User: How does a binder grip a surface where oily side chains sit among charges and polar groups? My target is uL22, a protein of the large bacterial ribosomal subunit, and the binder is a nanobody, numbered sequentially along its chain.

Target: MPTEAKAIARNVKVTPRKVRLVIDLVRGLEVKQALSILGNVNRSASKPVIKVIKSAVANAVNNFGMDEDTLYIDEIYANDGLKMKRYMPRAKGSASGLVKRSSNITVVVKMK

Starting nanobody: EVQLVESGGGLVQAGGSLRLSCVASGITDGLENMAWYRQPPGNERDWVATIHEDLTVYADSVKGRFTVSRDNAKNTLYLQMNSLEPEDTATYYCWDNRRRIWGQGTLVTVSS

Modelled complex:
Amino acid sequence: MPTEAKAIARNVKVTPRKVRLVIDLVRGLEVKQALSILGNVNRSASKPVIKVIKSAVANAVNNFGMDEDTLYIDEIYANDGLKMKRYMPRAKGSASGLVKRSSNITVVVKMK
Amino acid sequence: EVQLVESGGGLVQAGGSLRLSCVASGITDGLENMAWYRQPPGNERDWVATIHEDLTVYADSVKGRFTVSRDNAKNTLYLQMNSLEPEDTATYYCWDNRRRIWGQGTLVTVSS
């Protein structure tokens, strides 16, 4: 009998460091508590984190009939998503040297 | 072993101010992801404020009246509470989210 549900957001256009700042606020909390806190966060990563948590909750409810009120965030983490490899060209200026990083965000929710 | 000890609670008239302190012992790597919660008499524990790195987040009920801060040199978390209302009456708890530990609590009573 499954007791957990998972969601992954891939290639979110926020760096893993910025995502980790936000997900650290809510790791291990009940889902209702986590969404309340995140609703008060003014950071670019808060929206995608809210979205992936809601997706994991929807999977839990739709796939296994879990009670949303009993769900907590068992695991939440961000890893590197798609990134561009850059060579050091012999050009002037710093703007062309930036690496565009993205994040894969994983959420696992469980009943209490 | 890490322990959290709150202090600064007491009886105060509506409109008054209090500053709560939470001293952490056994910490070797600083206070990074800390929060204040409160439990009104006969009710569930409610989130008040969170501080993580340079991010502070407040519940709507306390925005503009409460300020969370910390002093890592003293391993101390603070909650400055201004314009107190009777609805702020509760036991206030310090929470270390990284280490998953609660303090013992300090009682704040706001009289009309």

Model: It has to cover nonpolar surface without leaving polar groups stranded away from water. The target presents Leu21, Asp24, Leu25, Ile37 and Asn40 on helices, and Leu29, Val41 and Arg43 in loops. The nanobody meets it with all three CDR loops and some framework. All the structures and outcomes here come from computation and have had no experimental test.

User: What does Leu55Met do in the binder's CDR2?

Model: Predicted affinity is about the same, so the starting design remains the running best. Leucine lies against the target's Leu25 and Arg43. Methionine, similarly sized and nonpolar, keeps both and reaches Leu21, with no evident benefit.

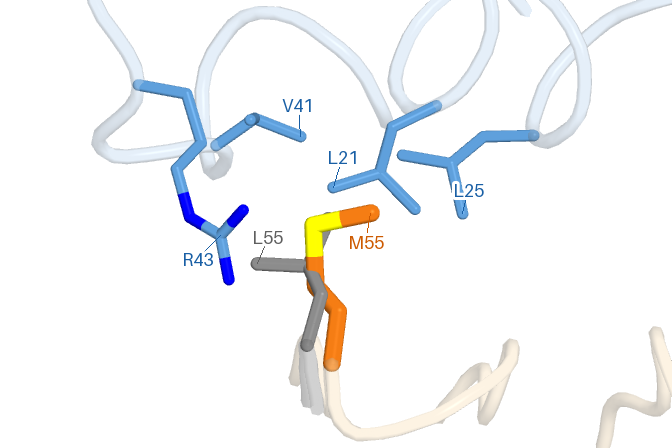
Leu55Met near target Leu21, Leu25, Val41 and Arg43, with the old side chain gray, the new one orange and target residues blue. Throughout, dashed lines are the polar contacts of just the one model drawn; the text counts only contacts that most of the models share.

User: And Asn97Phe in CDR3?

Model: The modelled interaction gets much weaker. Asparagine hydrogen-bonds to the backbone of target Asp24, which phenylalanine's ring cannot do, and the ring settles against Leu29 instead. The binder also loses Asp54's salt bridge to Arg43 and Arg100's bond to the Arg27 backbone, suggesting that the bulk shifts the whole fit.

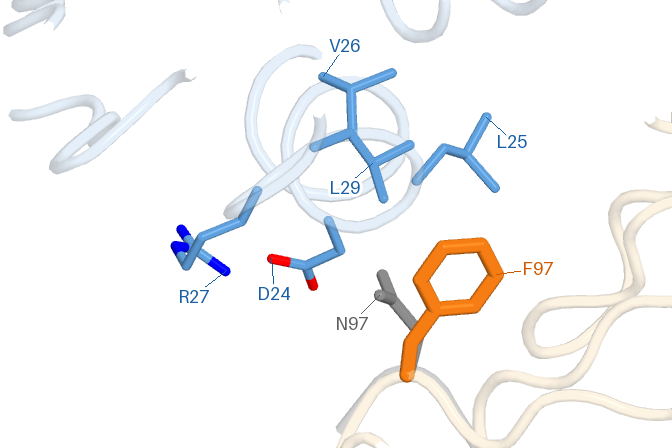
Asn97Phe beside the target stretch from Asp24 to Leu29.

User: What about Val57Leu in CDR2?

Model: The predicted effect is negative. Valine rests on the target's Asn40 and Val41, while the longer leucine trades Asn40 for Leu25. Binder Arg45 gains a backbone hydrogen bond to Gln33, but Glu53 leaves Leu21 and the Asp54 salt bridge goes. The extra length may displace CDR2.

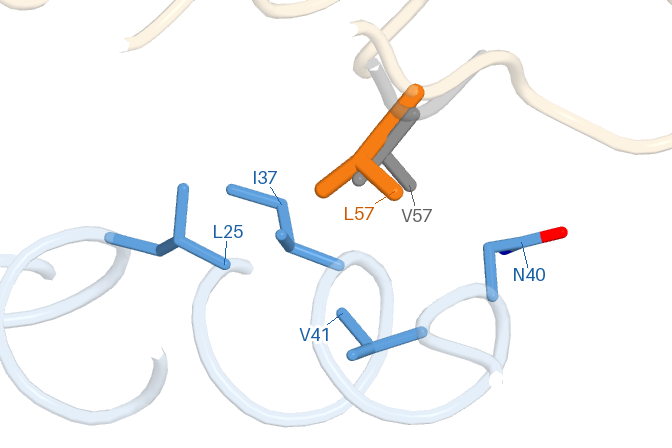
Val57Leu with target Leu25, Ile37, Asn40 and Val41.

User: How does His52Gln fare in the same loop?

Model: It lowers predicted affinity. Histidine sits against the target's Leu21, Asp24 and Leu25 and hydrogen-bonds to Asp24, whereas glutamine keeps only Leu25. The binder's Glu53, Asp54 and Arg100 lose contacts too. A flexible amide seems a poor stand-in for a flat, polar ring.

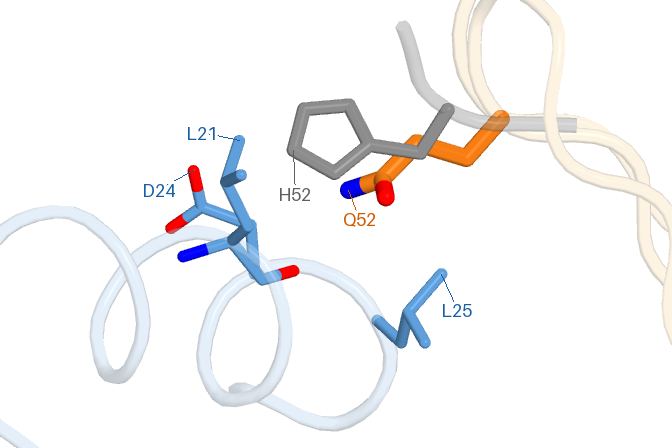
His52Gln with target Leu21, Asp24 and Leu25.

User: Take Thr50Pro in CDR2 together with Asn97Leu.

Model: The predicted effect is roughly neutral, and neither is kept. Threonine only grazes target Leu25, while proline meets Ile37. Leucine gives up the Asp24 backbone bond to lie against Leu25. The binder's framework gains hydrogen bonds to Gln33 and Ser36, but Lys63's bond to Asn40 and Arg100's to Arg27 disappear, so gains and losses may cancel.

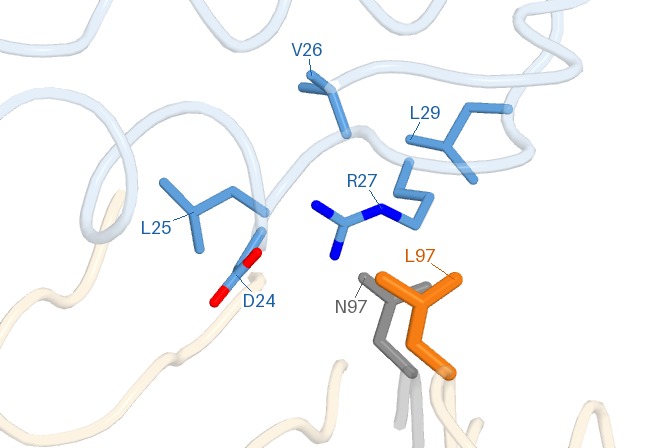
Asn97Leu beside the target stretch from Asp24 to Leu29.

User: What happens with His52Trp plus Val57Arg?

Model: Predicted affinity is far lower, and the variant has no reliable docked position from which to read contacts. Both substitutions enlarge closely fitted side chains, one by target Leu21 and Asp24, the other by Asn40 and Val41. Crowding is plausible, but neither can be singled out.

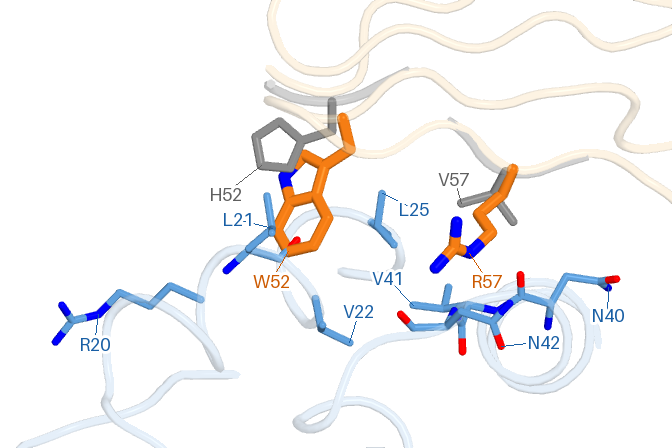
His52Trp and Val57Arg laid onto the earlier design's pose, near target residues including Leu21, Leu25, Asn40 and Val41.

User: What does Leu55Phe give?

Model: A weaker modelled interaction. Phenylalanine keeps leucine's contacts with target Leu25 and Arg43 and adds Val41, so the contacts alone don't explain the loss. A rigid ring may fit less comfortably than an aliphatic chain.

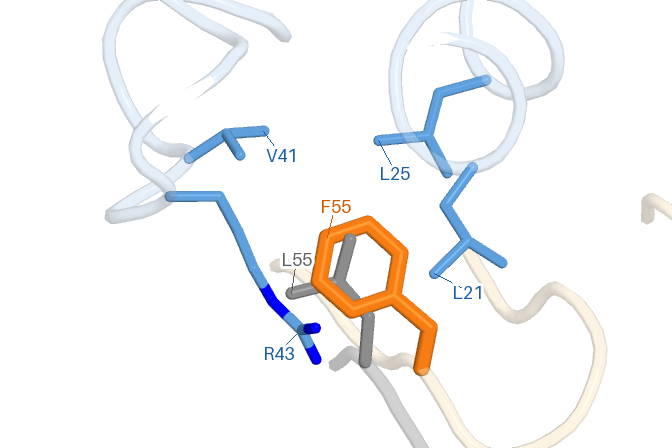
Leu55Phe with target Leu21, Leu25, Val41 and Arg43.

User: And Asn33Ala in CDR1, combined with His52Arg?

Model: The predicted effect is strongly negative. Alanine loses asparagine's bond to the target's Asp24 backbone. Arginine forms a salt bridge with Asp24 but abandons Leu21 and Leu25. Binder Trp95 picks up Leu29 as Glu53 leaves Leu21. The new charge pair apparently cannot cover the losses, though the two substitutions' shares are unknown.

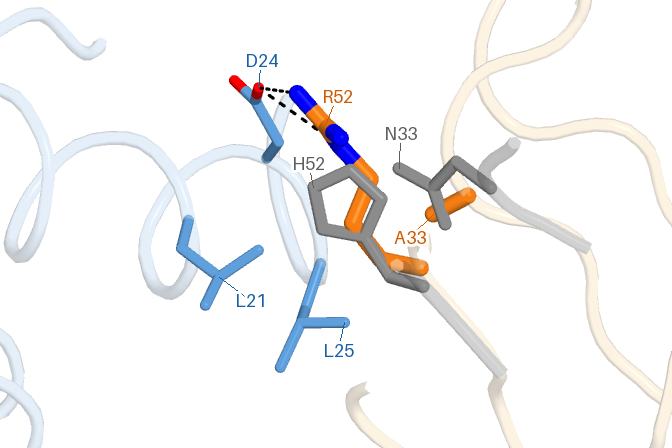
Asn33Ala and His52Arg with target Leu21, Asp24 and Leu25.

User: How about Tyr58Thr in CDR2?

Model: Predicted affinity hardly moves, and tyrosine stays. Either side chain merely brushes target Asn40, so the ring probably contributes little.

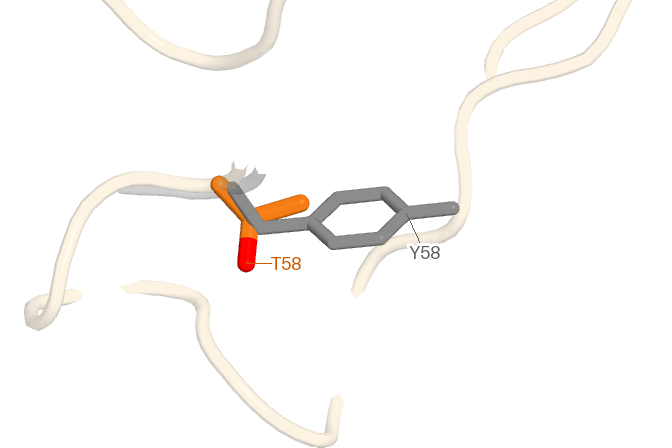
Tyr58Thr, with no target residue close enough to be drawn.

User: What of Asp54Tyr with Leu55Val?

Model: Together they make the modelled interaction much weaker. Tyrosine cannot replace aspartate's salt bridge to target Arg43, and the shorter valine loses Leu25. Both only skim Leu21 and Arg43, while binder His52 and Glu53 come off Leu21 and Arg100 loses its Arg27 bond. Either substitution could be responsible.

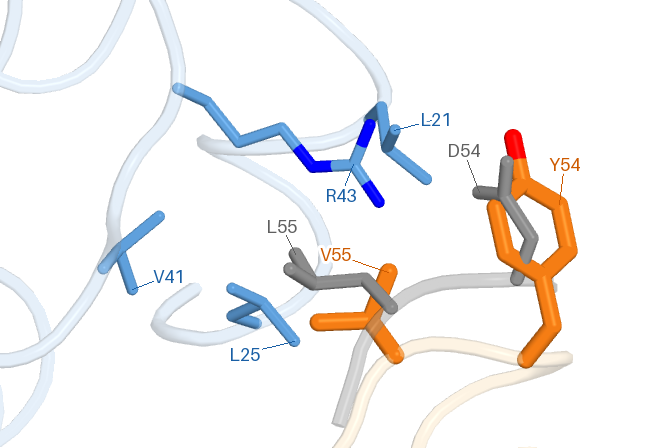
Asp54Tyr and Leu55Val with target Leu21, Leu25, Val41 and Arg43.

User: And Leu55Asp?

Model: Predicted affinity drops sharply, and no dependable binding arrangement emerges. Although target Arg43 is nearby, leucine also covers Leu25. Putting a short, charged group against that oily surface probably costs water contacts as well as packing.

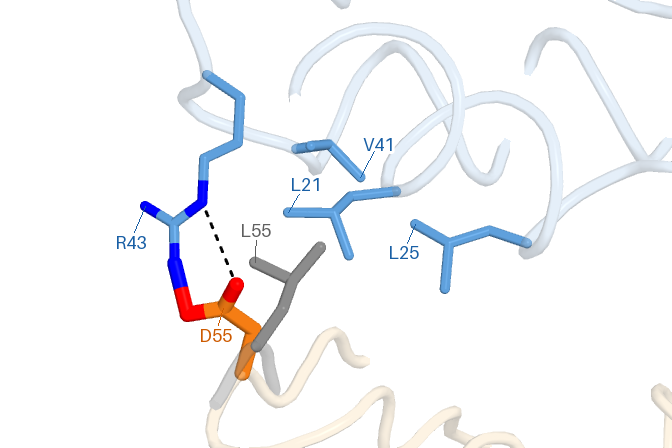
Leu55Asp with target Leu21, Leu25, Val41 and Arg43.

User: What does Asn97Tyr do?

Model: It has a large negative predicted effect, leaving the binder's placement uncertain. Tyrosine replaces the small amide that bonds to the target's Asp24 backbone. Taken with phenylalanine, this suggests an aromatic ring is too bulky here, with or without a hydroxyl.

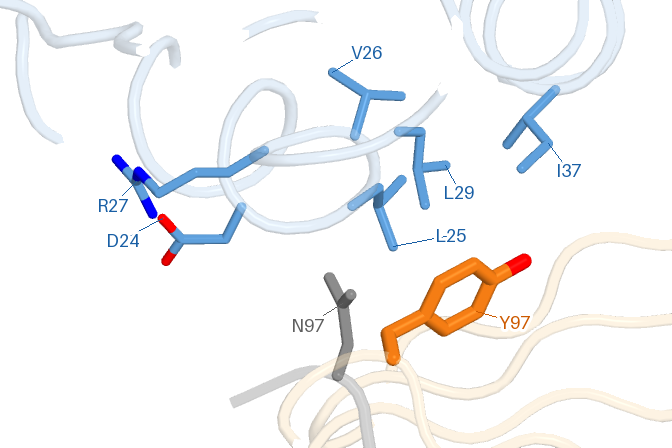
Asn97Tyr near target Asp24 to Leu29 and Ile37.

User: How does Leu55Ser compare?

Model: The modelled interaction is far weaker, with no trustworthy pose. Serine is uncharged, but too small and polar to cover target Leu25 and Arg43 as leucine does. Lost nonpolar bulk could therefore explain both this and the aspartate result.

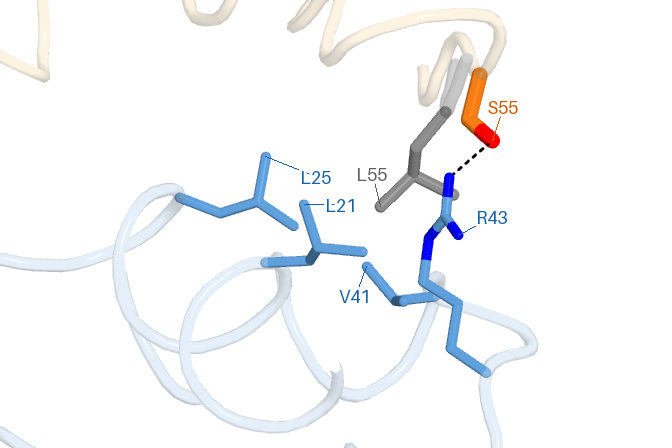
Leu55Ser with target Leu21, Leu25, Val41 and Arg43.

User: What about Asn33Leu together with Asn97Gln?

Model: Predicted affinity is higher, and this variant becomes the running best. Both asparagines bonded to the target's Asp24 backbone. Leucine now lightly touches Asp24 and Leu25, while glutamine, one carbon longer than asparagine, bonds to the Leu25 backbone. That reach may suit the site better, but the credit belongs to the pair.

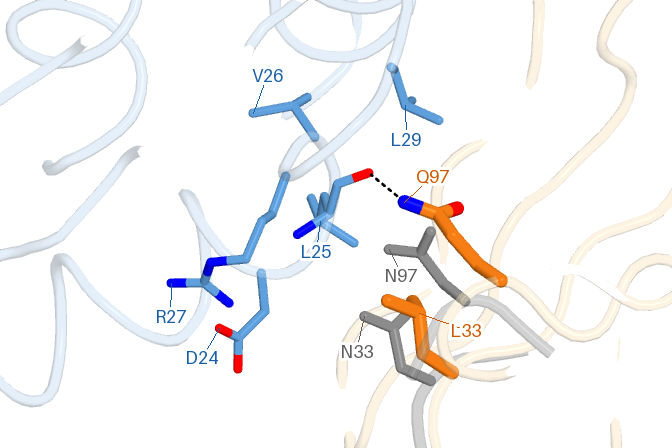
Asn33Leu and Asn97Gln beside the target stretch from Asp24 to Leu29.

User: From there, what do Leu33Val and Tyr58His do?

Model: They leave the modelled interaction essentially unchanged and are not carried forward. Valine sits more closely on target Asp24 and Leu25, and histidine, like tyrosine, scarcely reaches Asn40. Binder Gln97 adds bonds to the Asp24 and Arg27 backbones, but His52 loses Leu25, perhaps offsetting them.

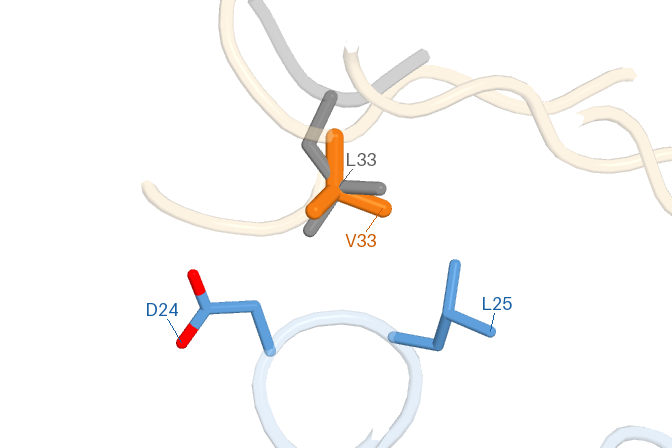
Leu33Val with target Asp24 and Leu25.

User: And His52Phe?

Model: Against the running best, the predicted effect is negative. Phenylalanine retains the contacts with target Leu21, Asp24 and Leu25 but cannot hydrogen-bond to Asp24. Binder Glu53 also leaves Leu21, and Leu55 leaves Arg43. Alongside glutamine, this suggests the position needs both a ring and a polar group.

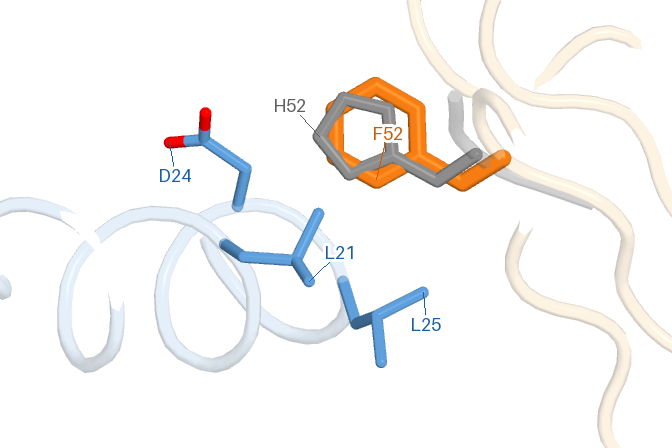
His52Phe with target Leu21, Asp24 and Leu25.

User: What does Leu55Ile change?

Model: Little in predicted affinity, so leucine stays. In this background leucine lies against target Leu21, Leu25 and Arg43, and its isomer does the same. An added backbone hydrogen bond from binder Asp54 to Arg43 brings no clear advantage.

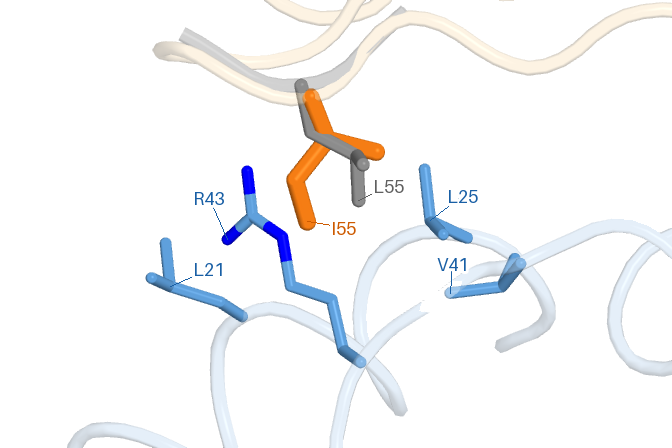
Leu55Ile with target Leu21, Leu25, Val41 and Arg43.

User: How does Arg100Asn in CDR3 fare?

Model: The modelled interaction gets stronger, making this the running best. Arginine by now only grazes target Gly28, and asparagine makes no lasting contact, but binder Trp95 comes to rest on Leu29. The benefit seems indirect: removing a long, positive side chain near target Arg27 may let CDR3 settle.

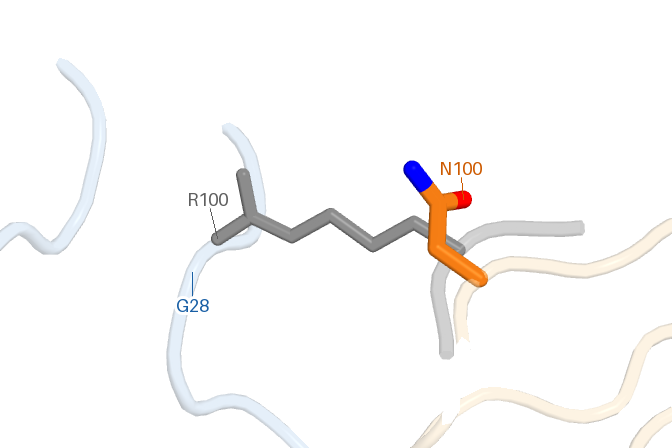
Arg100Asn with target Gly28.

User: And Leu55Ile with Asn100 in place?

Model: The predicted effect is again about neutral, and the substitution is not kept. Isoleucine preserves the contacts with target Leu21, Leu25 and Arg43, while binder Leu33 gains packing on Leu25. The isomers look interchangeable here.

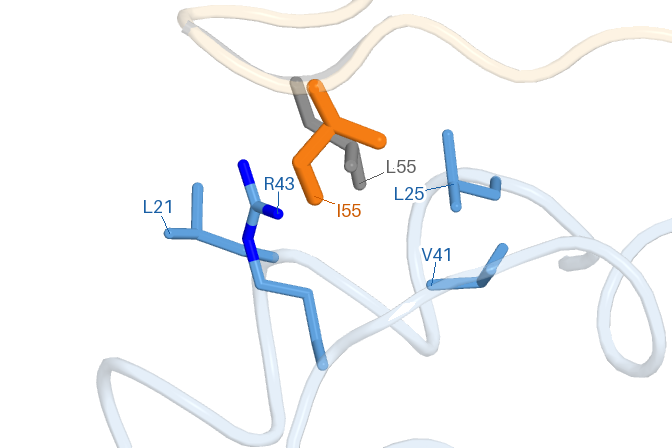
Leu55Ile in the Asn100 background, with target Leu21, Leu25, Val41 and Arg43.

User: Which design is best overall, and what does this target want?

Model: The best carries Asn33Leu, Asn97Gln and Arg100Asn. Its predicted affinity is far higher than the starting design's, and its interface is modelled with confidence.

Final nanobody: EVQLVESGGGLVQAGGSLRLSCVASGITDGLELMAWYRQPPGNERDWVATIHEDLTVYADSVKGRFTVSRDNAKNTLYLQMNSLEPEDTATYYCWDQRRNIWGQGTLVTVSS

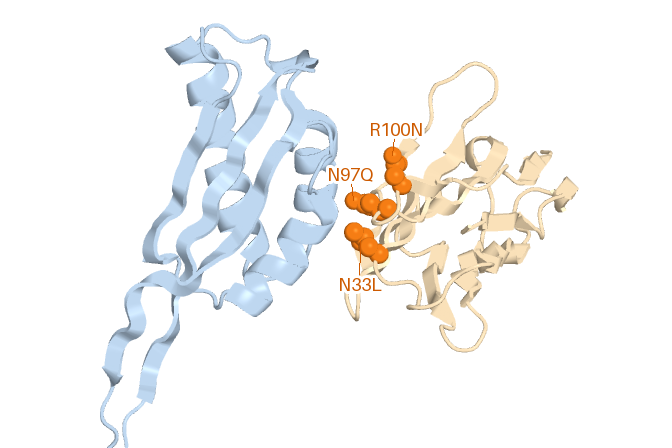
The final complex, with the target pale blue, the binder pale orange and side chains that differ from the start as orange spheres.

The predictions favor keeping the binder's CDR2 at the heart of the interface. Position 52 does best with histidine, which covers target Leu21 and Leu25 while bonding to Asp24. Position 55 wants a medium-sized nonpolar chain such as leucine, isoleucine or methionine, and 57 prefers compact valine to leucine. Binder Glu53 and Asp54 pair with target Arg17 and Arg43, and framework Trp47 and Lys63 meet Ile37 and Asn40, though none of these was changed alone.

Outside CDR2, the predictions favor Leu33 against target Asp24 combined with Gln97 bonding to the Leu25 backbone, and asparagine over arginine at 100, with Trp95 on target Leu29. They disfavor aromatic rings at 97, an aromatic or a small polar residue at 55, and any replacement tried at 52 that gives up histidine's combination of packing and hydrogen bonding.